# Mutations in a minibinder against endoribonuclease YbeY

The target is endoribonuclease YbeY from Bacteria candidate phyla.

Target sequence: MPSAIMTIEFINHQEWGIDLKPFDPLIERLKEHVPFEQDGILNVIFVNDTYIQALNKAYRKIDAPTDVLSFNYQTDGHFSNLIGEIYISVDTAQKQAEAFHHSFSDELNKLFVHGFLHIHGHDHEYDEDYKMMHAIECEVLGGEI

Starting binder sequence: MREELRKIVEKRLKGIKPEALEKVVDLIEKEATEEEYEKIKLFSPSLAKKAEKVGFKMKFYYR

Here is the predicted structure of the unmutated complex.
């Protein structure tokens, strides 16, 4: 049976280069745990703290940077091919990598997986959802959370 | 103005159907405030939020 095809596009909207190679195996593992139900495009956008602060203010009413914001554009093909967008602040990710004592790449992987799972219906506001989401994150990220 | 807006919408809402494109562009030209238009030029979610009036749906998540 043919499965839906999701195209993930990485967009760099800030000054520093981002090594995208670590995401390839991560995406492969995510596809094993998350059934794709529709064809489409998912944008992953790397931004700075100023950019994501404006988004955070607009949508959470919190005038501060954050690490990741995800948007699910629930289209059924009548409107566009855009499934969703994940915005990751490189600045916050770097600060968190230092604080958590792991690599910048590891932090980006964690934020990407987190945003990805949210777009595909996983949430951590409820205890049951948190445990399921965390279990998938651990398996995909190789147990380092 | 309208041609620039059309390019923004096509770039952000990839694969948008021609009829939907014109509805979105019409809506923004007629109803967006100057402040909203500036945010639409900067952020795809602001565009998607405005497009909800013509059938676009959006949900957002945070950590």
């Amino acid at each position: 049976m043919p499965s839906a095809i999701m195209t993930i596009e990485f967009i760099n909207h800030q000054e520093w280069g981002i090594d995208l190679k670590p995401f390839d195996p991560l995406i492969e593992r995510l596809k094993e745990h998350v059934p794709f139900e529709q064809d489409g495009i998912l944008n992953v956008i790397f931004v700075n703290d100023t950019y994501i602060q404006a988004l955070n203010k607009a949508y959470r009413k919190i005038d501060a940077p954050t690490d990741v914001l995800s948007f699910n554009y629930q289209t059924d093909g009548h409107f566009s091919n855009l499934i969703g967008e994940i915005y990751i602040s490189v600045d916050t990710a770097q600060k968190q990598a230092e604080a958590f004592h792991h690599s910048f790449s590891d932090e980006l992987n964690k934020l990407f997986v987190h945003g990805f799972l949210h777009i595909h219906g996983h949430d951590h506001e409820y205890d049951e959802d948190y445990k399921m989401m965390h279990a998938i994150e651990c398996e995909v990220l190789g147990g380092e959370i | 103005m309208r041609e620039e807006l059309r390019k923004i919408v096509e770039k952000r809402l990839k694969g948008i159907k021609p009829e939907a494109l014109e509805k979105v562009v019409d809506l923004i030209e007629k109803e967006a405030t100057e402040e909203e238009y500036e945010k639409i030029k900067l952020f795809s979610p602001s565009l998607a939020k405005k497009a909800e009036k013509v059938g676009f749906k959006m949900k957002f998540y945070y950590r």

All structures and binding effects reported here, however plausible, are computed rather than measured.

## 1. Val24Tyr and Lys59Leu

With Val24Tyr and Lys59Leu, the predicted complex is less stable than that of the parent sequence, the best design so far. Binder Val24, in helix 2, lies against target Phe79, while Lys59, in the binder's strand, forms a backbone hydrogen bond with target Asn72. The mutant has no reliable docked structure, so the cause is unresolved.

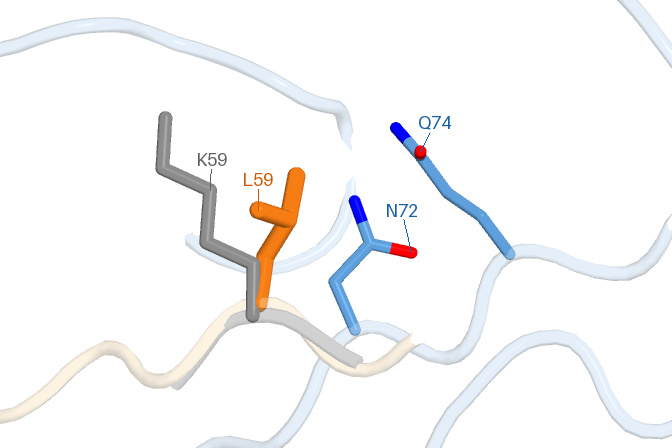
Lys59Leu near target Asn72 and Gln74, with the old side chain gray, the new one orange and target residues blue. Each close-up shows one of several predicted models, with close polar atoms joined by dashes; the text follows the consensus of the predictions, so the two can differ.

## 2. Leu13Asn and Pro45Ile

Leu13Asn with Pro45Ile probably lowers affinity, according to the prediction. Binder Leu13 only grazes the target, but Pro45, in helix 4, nestles among target Leu55, Tyr59, Phe71 and Tyr87. A branched isoleucine may fit this largely aromatic pocket poorly, although the mutant's placement is too uncertain to tell.

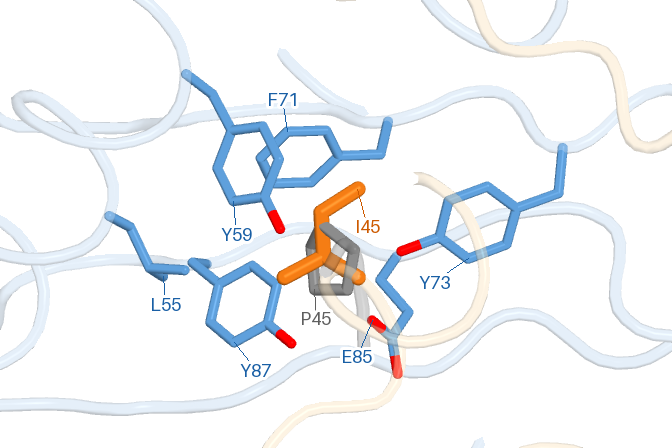
Pro45Ile among target Leu55, Tyr59, Phe71 and Tyr87.

## 3. Ala51Arg and Lys59Arg

For Ala51Arg with Lys59Arg, predicted binding deteriorates relative to the parent sequence. Binder Ala51, in helix 4, sits at the edge of target Phe79 and may lack room for arginine. Lys59Arg preserves the charge, but without a dependable model of the complex neither mutation can be blamed.

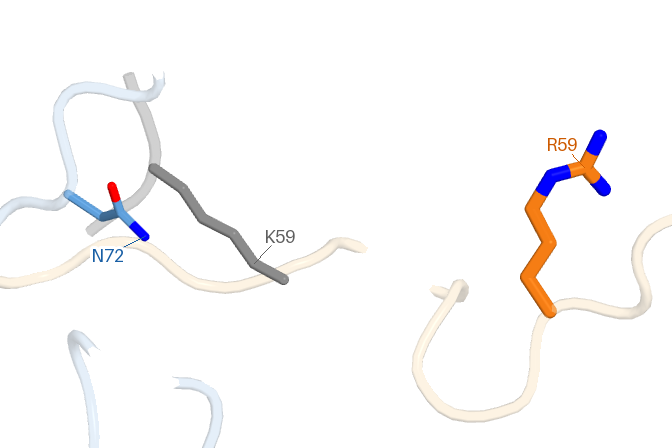
Lys59Arg beside target Asn72, with the mutant overlaid on the earlier design's pose.

## 4. Tyr61Phe and Arg63Asn

In the calculations, Tyr61Phe with Arg63Asn appears neutral, and the parent sequence is retained. Binder Phe61 keeps tyrosine's backbone bond to target Ser70 and its packing on Ser70 and His118, suggesting that the hydroxyl is dispensable. At the binder's C-terminus, Asn63 gives up a salt bridge to target Asp67 and contacts with Val68 and Leu111. Hydrogen bonds to target Asp67 and His114, and relief from the like charge of Lys110, may compensate.

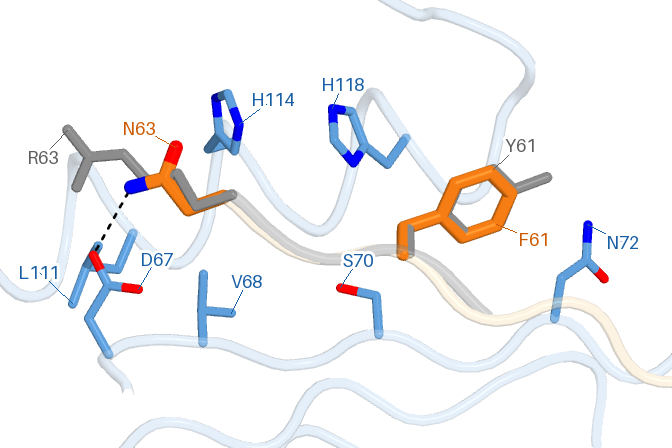
Arg63Asn and Tyr61Phe with target Asp67, Ser70, His114 and His118.

## 5. Ile16Leu and Lys59Phe

If the binder acquires Ile16Leu and Lys59Phe, the complex is expected to be less stable. Binder Ile16 rests on target Phe79 from a loop, and leucine changes only its branching, whereas Phe59 replaces a charge with a ring beside target Asn72. No trustworthy binding mode emerges to distinguish their effects.

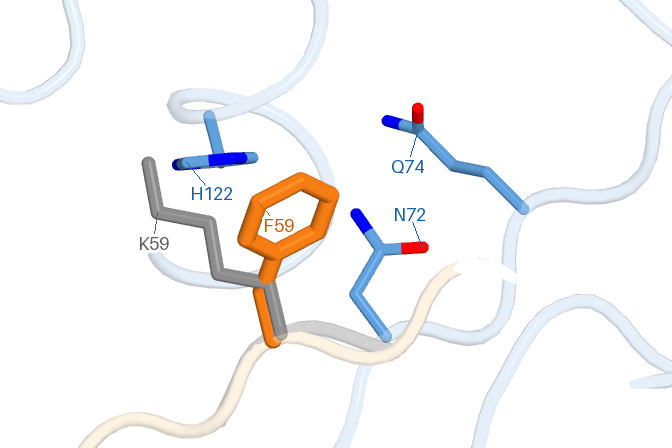
Lys59Phe near target Asn72, Gln74 and His122.

## 6. Ile16Leu and Pro45Ile

The likely result of Ile16Leu with Pro45Ile is a loss of predicted affinity. Both mutations reshape nonpolar contacts, at target Phe79 and the Tyr59/Phe71 pocket respectively, and docking is again uncertain. Shape may matter more than hydrophobicity here, but neither mutation is tested alone.

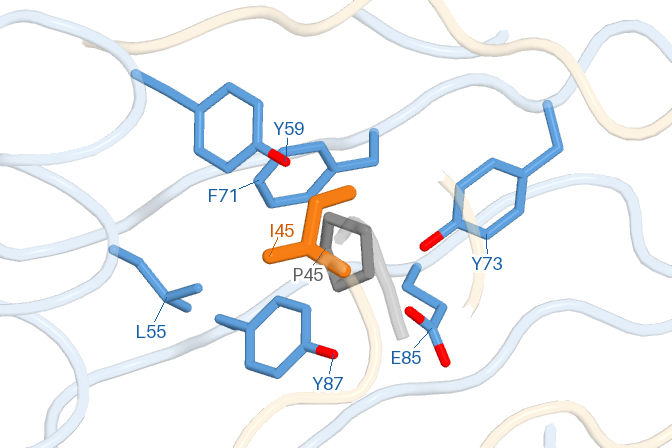
Pro45Ile with target Tyr59, Phe71, Tyr73 and Tyr87.

## 7. Ala51Met and Lys59Leu

Relative to the parent sequence, Ala51Met with Lys59Leu weakens computed binding. Methionine adds bulk near target Phe79, and leucine removes the charge near target Asn72. The mutant cannot be placed with confidence, as with every mutant so far that replaces binder Lys59.

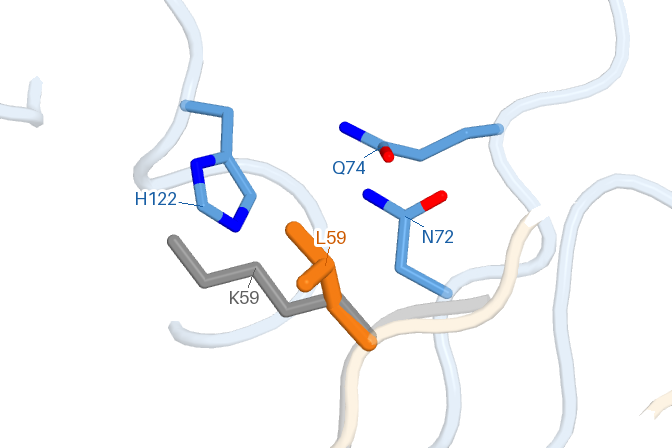
Lys59Leu beside target Asn72, Gln74 and His122.

## 8. Lys14Trp and Tyr61Arg

Modelling suggests that Lys14Trp with Tyr61Arg compromises binding. From its loop, binder Lys14 forms a salt bridge with target Glu9, hydrogen-bonds to Asn43 and packs on Ile41. Tryptophan cannot supply that charge, and Arg61 removes the ring lying against target His118. Either could matter, but the mutant yields no credible pose.

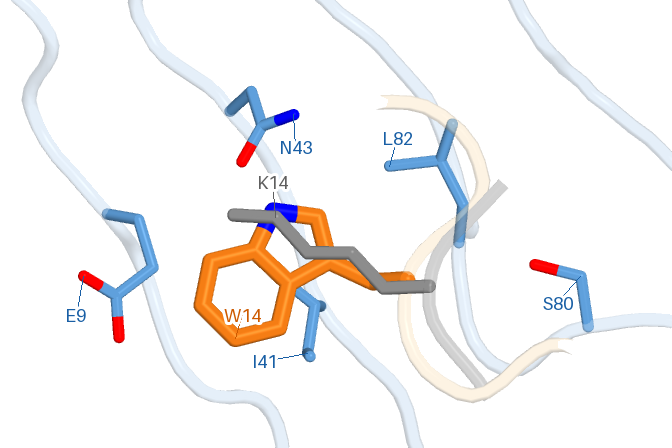
Lys14Trp near target Glu9, Ile41 and Asn43.

## 9. Phe60Ser and Tyr61Phe

With Phe60Ser and Tyr61Phe, the predicted complex is about as stable as before, and the parent sequence stays. The binder's strand appears to slip by one residue: Ser60 now pairs with target Asn72, and Tyr62 with target Ser70. Binder Phe61 inherits the contacts of Phe60 with target Tyr59, Arg60 and Phe71, which may explain why losing that ring is tolerated.

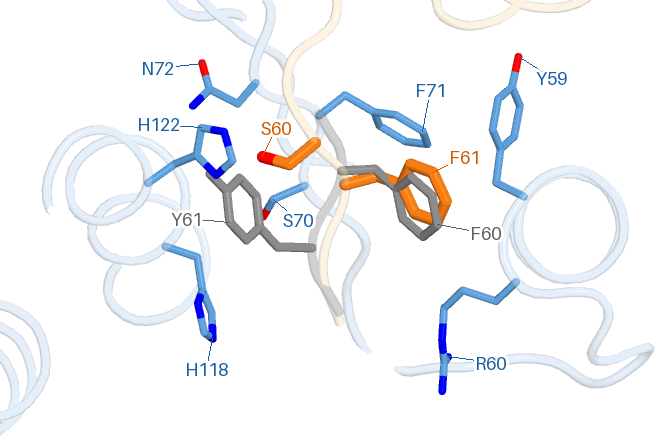
Phe60Ser and Tyr61Phe along target Tyr59, Arg60, Ser70, Phe71 and Asn72.

## 10. Leu42Phe and Phe60Leu

Leu42Phe with Phe60Leu probably makes no real difference to computed affinity, so neither is kept. Binder position 42, in helix 3, bonds to target Tyr51 through its backbone, which phenylalanine preserves. Binder Leu60 retains contact with target Tyr59, Arg60 and Phe71 and also reaches Leu69, suggesting that this site does not require an aromatic residue.

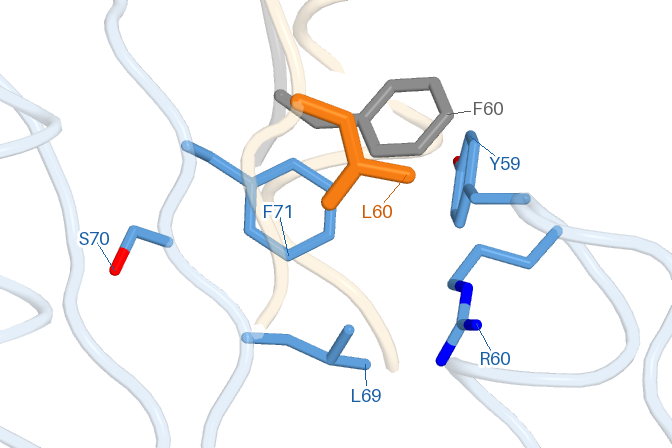
Phe60Leu against target Tyr59, Arg60, Leu69 and Phe71.

## 11. Ala20Lys and Phe56Met

For Ala20Lys with Phe56Met, predicted binding improves greatly, and the mutant becomes the parent sequence. Binder Lys20, in helix 2, touches target Phe79 as alanine did. Met56, in a binder loop, keeps target Tyr73 and Phe79 but loses Thr75. These longer, flexible side chains may fit better around the Phe79 ring, although the contacts do not explain so large a gain.

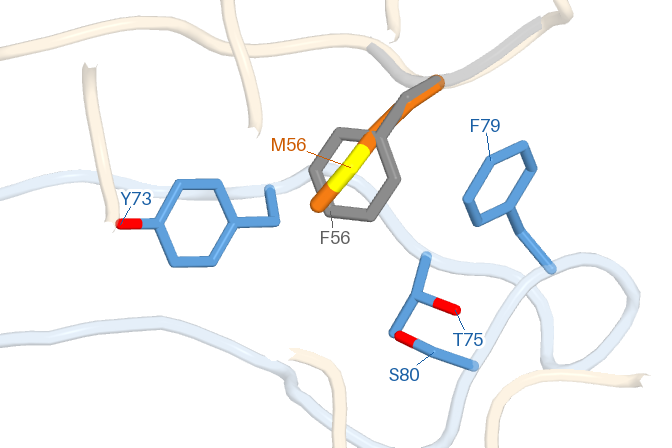
Phe56Met near target Tyr73, Thr75 and Phe79.

## 12. Ile16Arg and Lys59Glu

In the model, Ile16Arg with Lys59Glu appears to impair binding. Binder Arg16 still touches target Phe79 and adds contacts with Ser80 and Asn81, but its loop rearranges: Lys14 and Lys17 lose their backbone bonds to target Asn81 and Phe79, and other bonds form instead. Binder Glu59 keeps the backbone bond to target Asn72, so any cost there may come from the reversed charge.

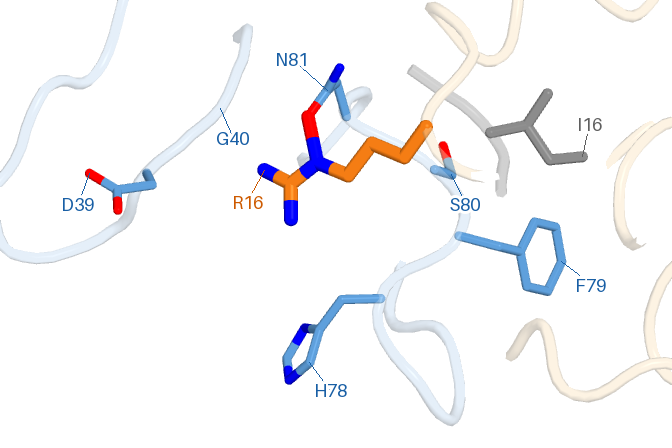
Ile16Arg beside target Phe79, Ser80 and Asn81.

## 13. Arg12Trp and Tyr62Trp

Once the binder carries Arg12Trp and Tyr62Trp, the complex is predicted to be less stable. Binder position 12, in helix 1, only brushes target Leu82 before and after, so the tryptophan may be left exposed. Binder Trp62, just past the strand, keeps target Arg60 and adds a backbone bond to His118. The contacts do not account for the decline.

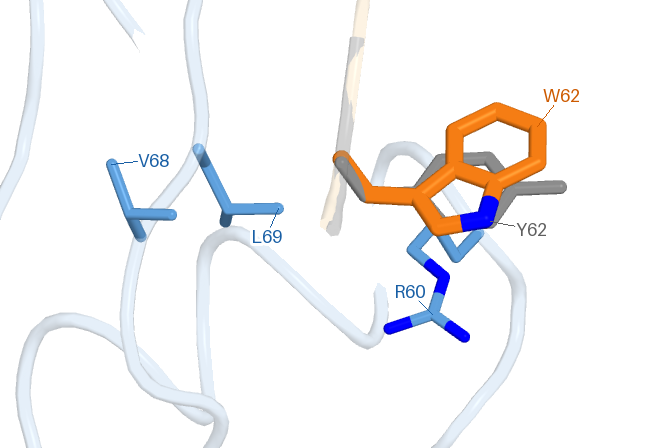
Tyr62Trp near target Arg60, Val68 and Leu69.

## 14. Ser46Leu and Phe60Pro

The prediction for Ser46Leu with Phe60Pro is a probable gain in affinity, and both are carried forward. In helix 4, binder Leu46 trades a backbone bond to target Tyr59 for packing on Ala58 and Tyr59. Binder Phe43 and Lys49 also gain contacts on this target helix. Binder Pro60 loses target Arg60 but keeps Tyr59 and Phe71. Broader nonpolar coverage and a stiffer backbone may both contribute.

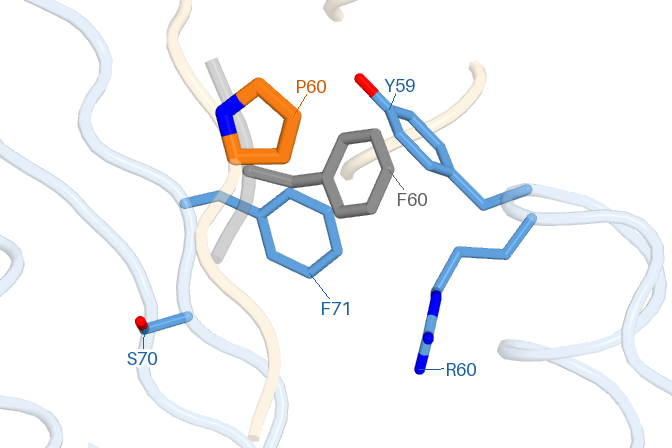
Phe60Pro with target Tyr59, Arg60 and Phe71.

## 15. Pro45Ala and Tyr62His

Compared with the parent sequence, Pro45Ala with Tyr62His sharply reduces predicted binding. Binder Ala45 keeps target Phe71 and Tyr87 but no longer packs on Leu55 or Tyr59. Binder His62 keeps target Arg60 while losing Tyr59 and Leu69. New hydrogen bonds from binder Ser44 and Ala45 apparently cannot offset the thinner packing.

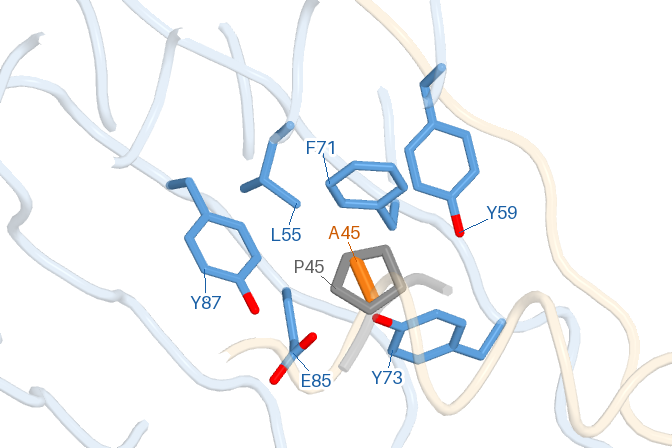
Pro45Ala among target Leu55, Tyr59, Phe71 and Tyr87.

## 16. Lys17His and Met56Arg

The calculations indicate that Lys17His with Met56Arg severely compromises binding. Binder His17 bonds to the backbone of target His78 but loses lysine's packing there and the backbone bond to Phe79. Binder Arg56 leaves target Tyr73 and Phe79 for Thr75, perhaps because its charge suits that aromatic patch poorly. The whole binder shifts, also losing its bond to target Tyr51.

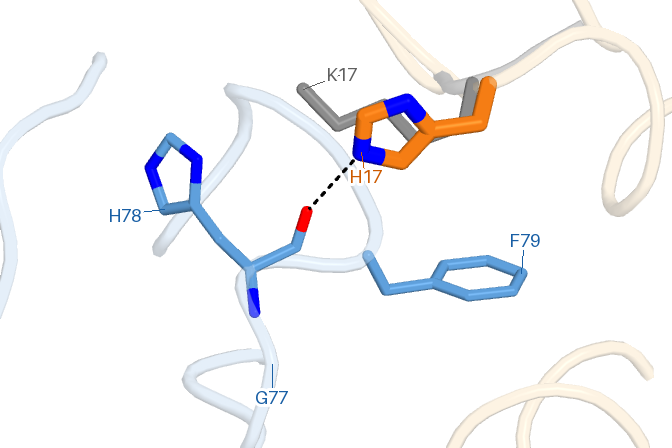
Lys17His beside target Gly77, His78 and Phe79.

## 17. Met58Ile and Tyr62Trp

With Met58Ile and Tyr62Trp, the predicted complex is more stable, and both mutations are kept. Binder Ile58, just before the strand, meets the same target Tyr59, Phe71 and Tyr73 as methionine, and its branching may favor an extended backbone. Binder Trp62 keeps target Arg60 and Leu69 but loses Tyr59. Tyr62Trp also occurs in the weaker mutant 13, with a different partner and parent sequence, so its own effect remains unclear.

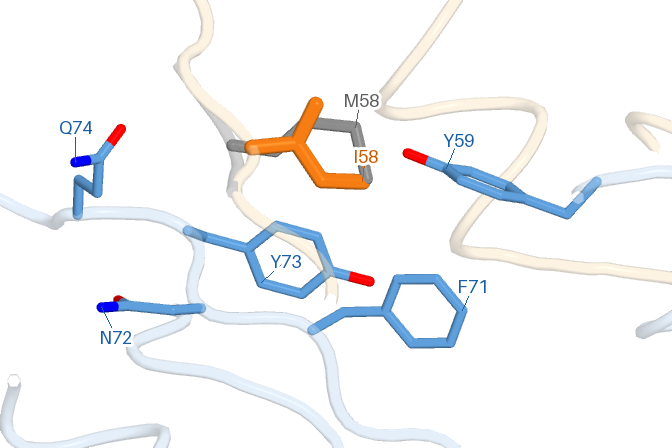
Met58Ile against target Tyr59, Phe71 and Tyr73.

## Final design and target preferences

Mutant 17 is the best design, with a confidently modelled interface and far better predicted binding than the start. It carries Ala20Lys, Ser46Leu, Phe56Met, Met58Ile, Phe60Pro and Tyr62Trp.

Final binder sequence: MREELRKIVEKRLKGIKPEKLEKVVDLIEKEATEEEYEKIKLFSPLLAKKAEKVGMKIKPYWR

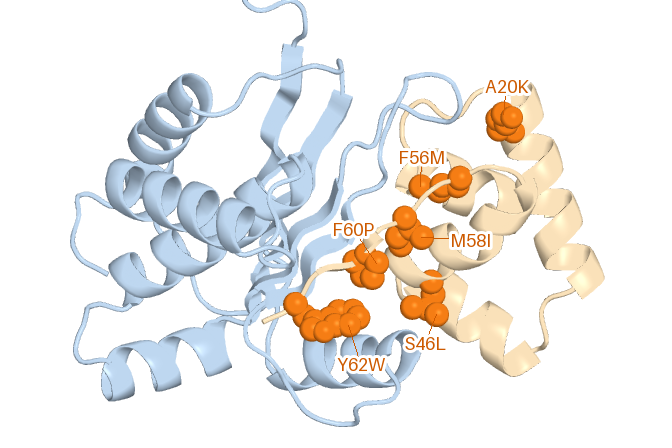
The final complex, with the target pale blue, the binder pale orange and side chains that differ from the start as orange spheres.

The predictions favor well-fitted nonpolar side chains around target Leu55, Tyr59, Phe71 and Tyr87, supplied by binder Phe43, Pro45, Leu46, Ile58 and Pro60. Target Phe79 is best enclosed by the aliphatic portions of binder Ile16, Lys17, Lys20, Val24, Val54 and Met56.

The favored binder strand pairs its backbone with target Ser70 and Asn72, with an aromatic residue at 61 and a large ring at 62. Binder Lys14, Lys59 and Arg63 form salt bridges with target Glu9, Asp123 and Asp67, respectively, although position 63 appears to tolerate asparagine.

Changes to avoid include replacing binder Lys14, Ile16, Pro45 or Lys59, enlarging Ala51, and introducing His17, Arg56 or His62. Each is tested only alongside another mutation, so these individual preferences remain inferences.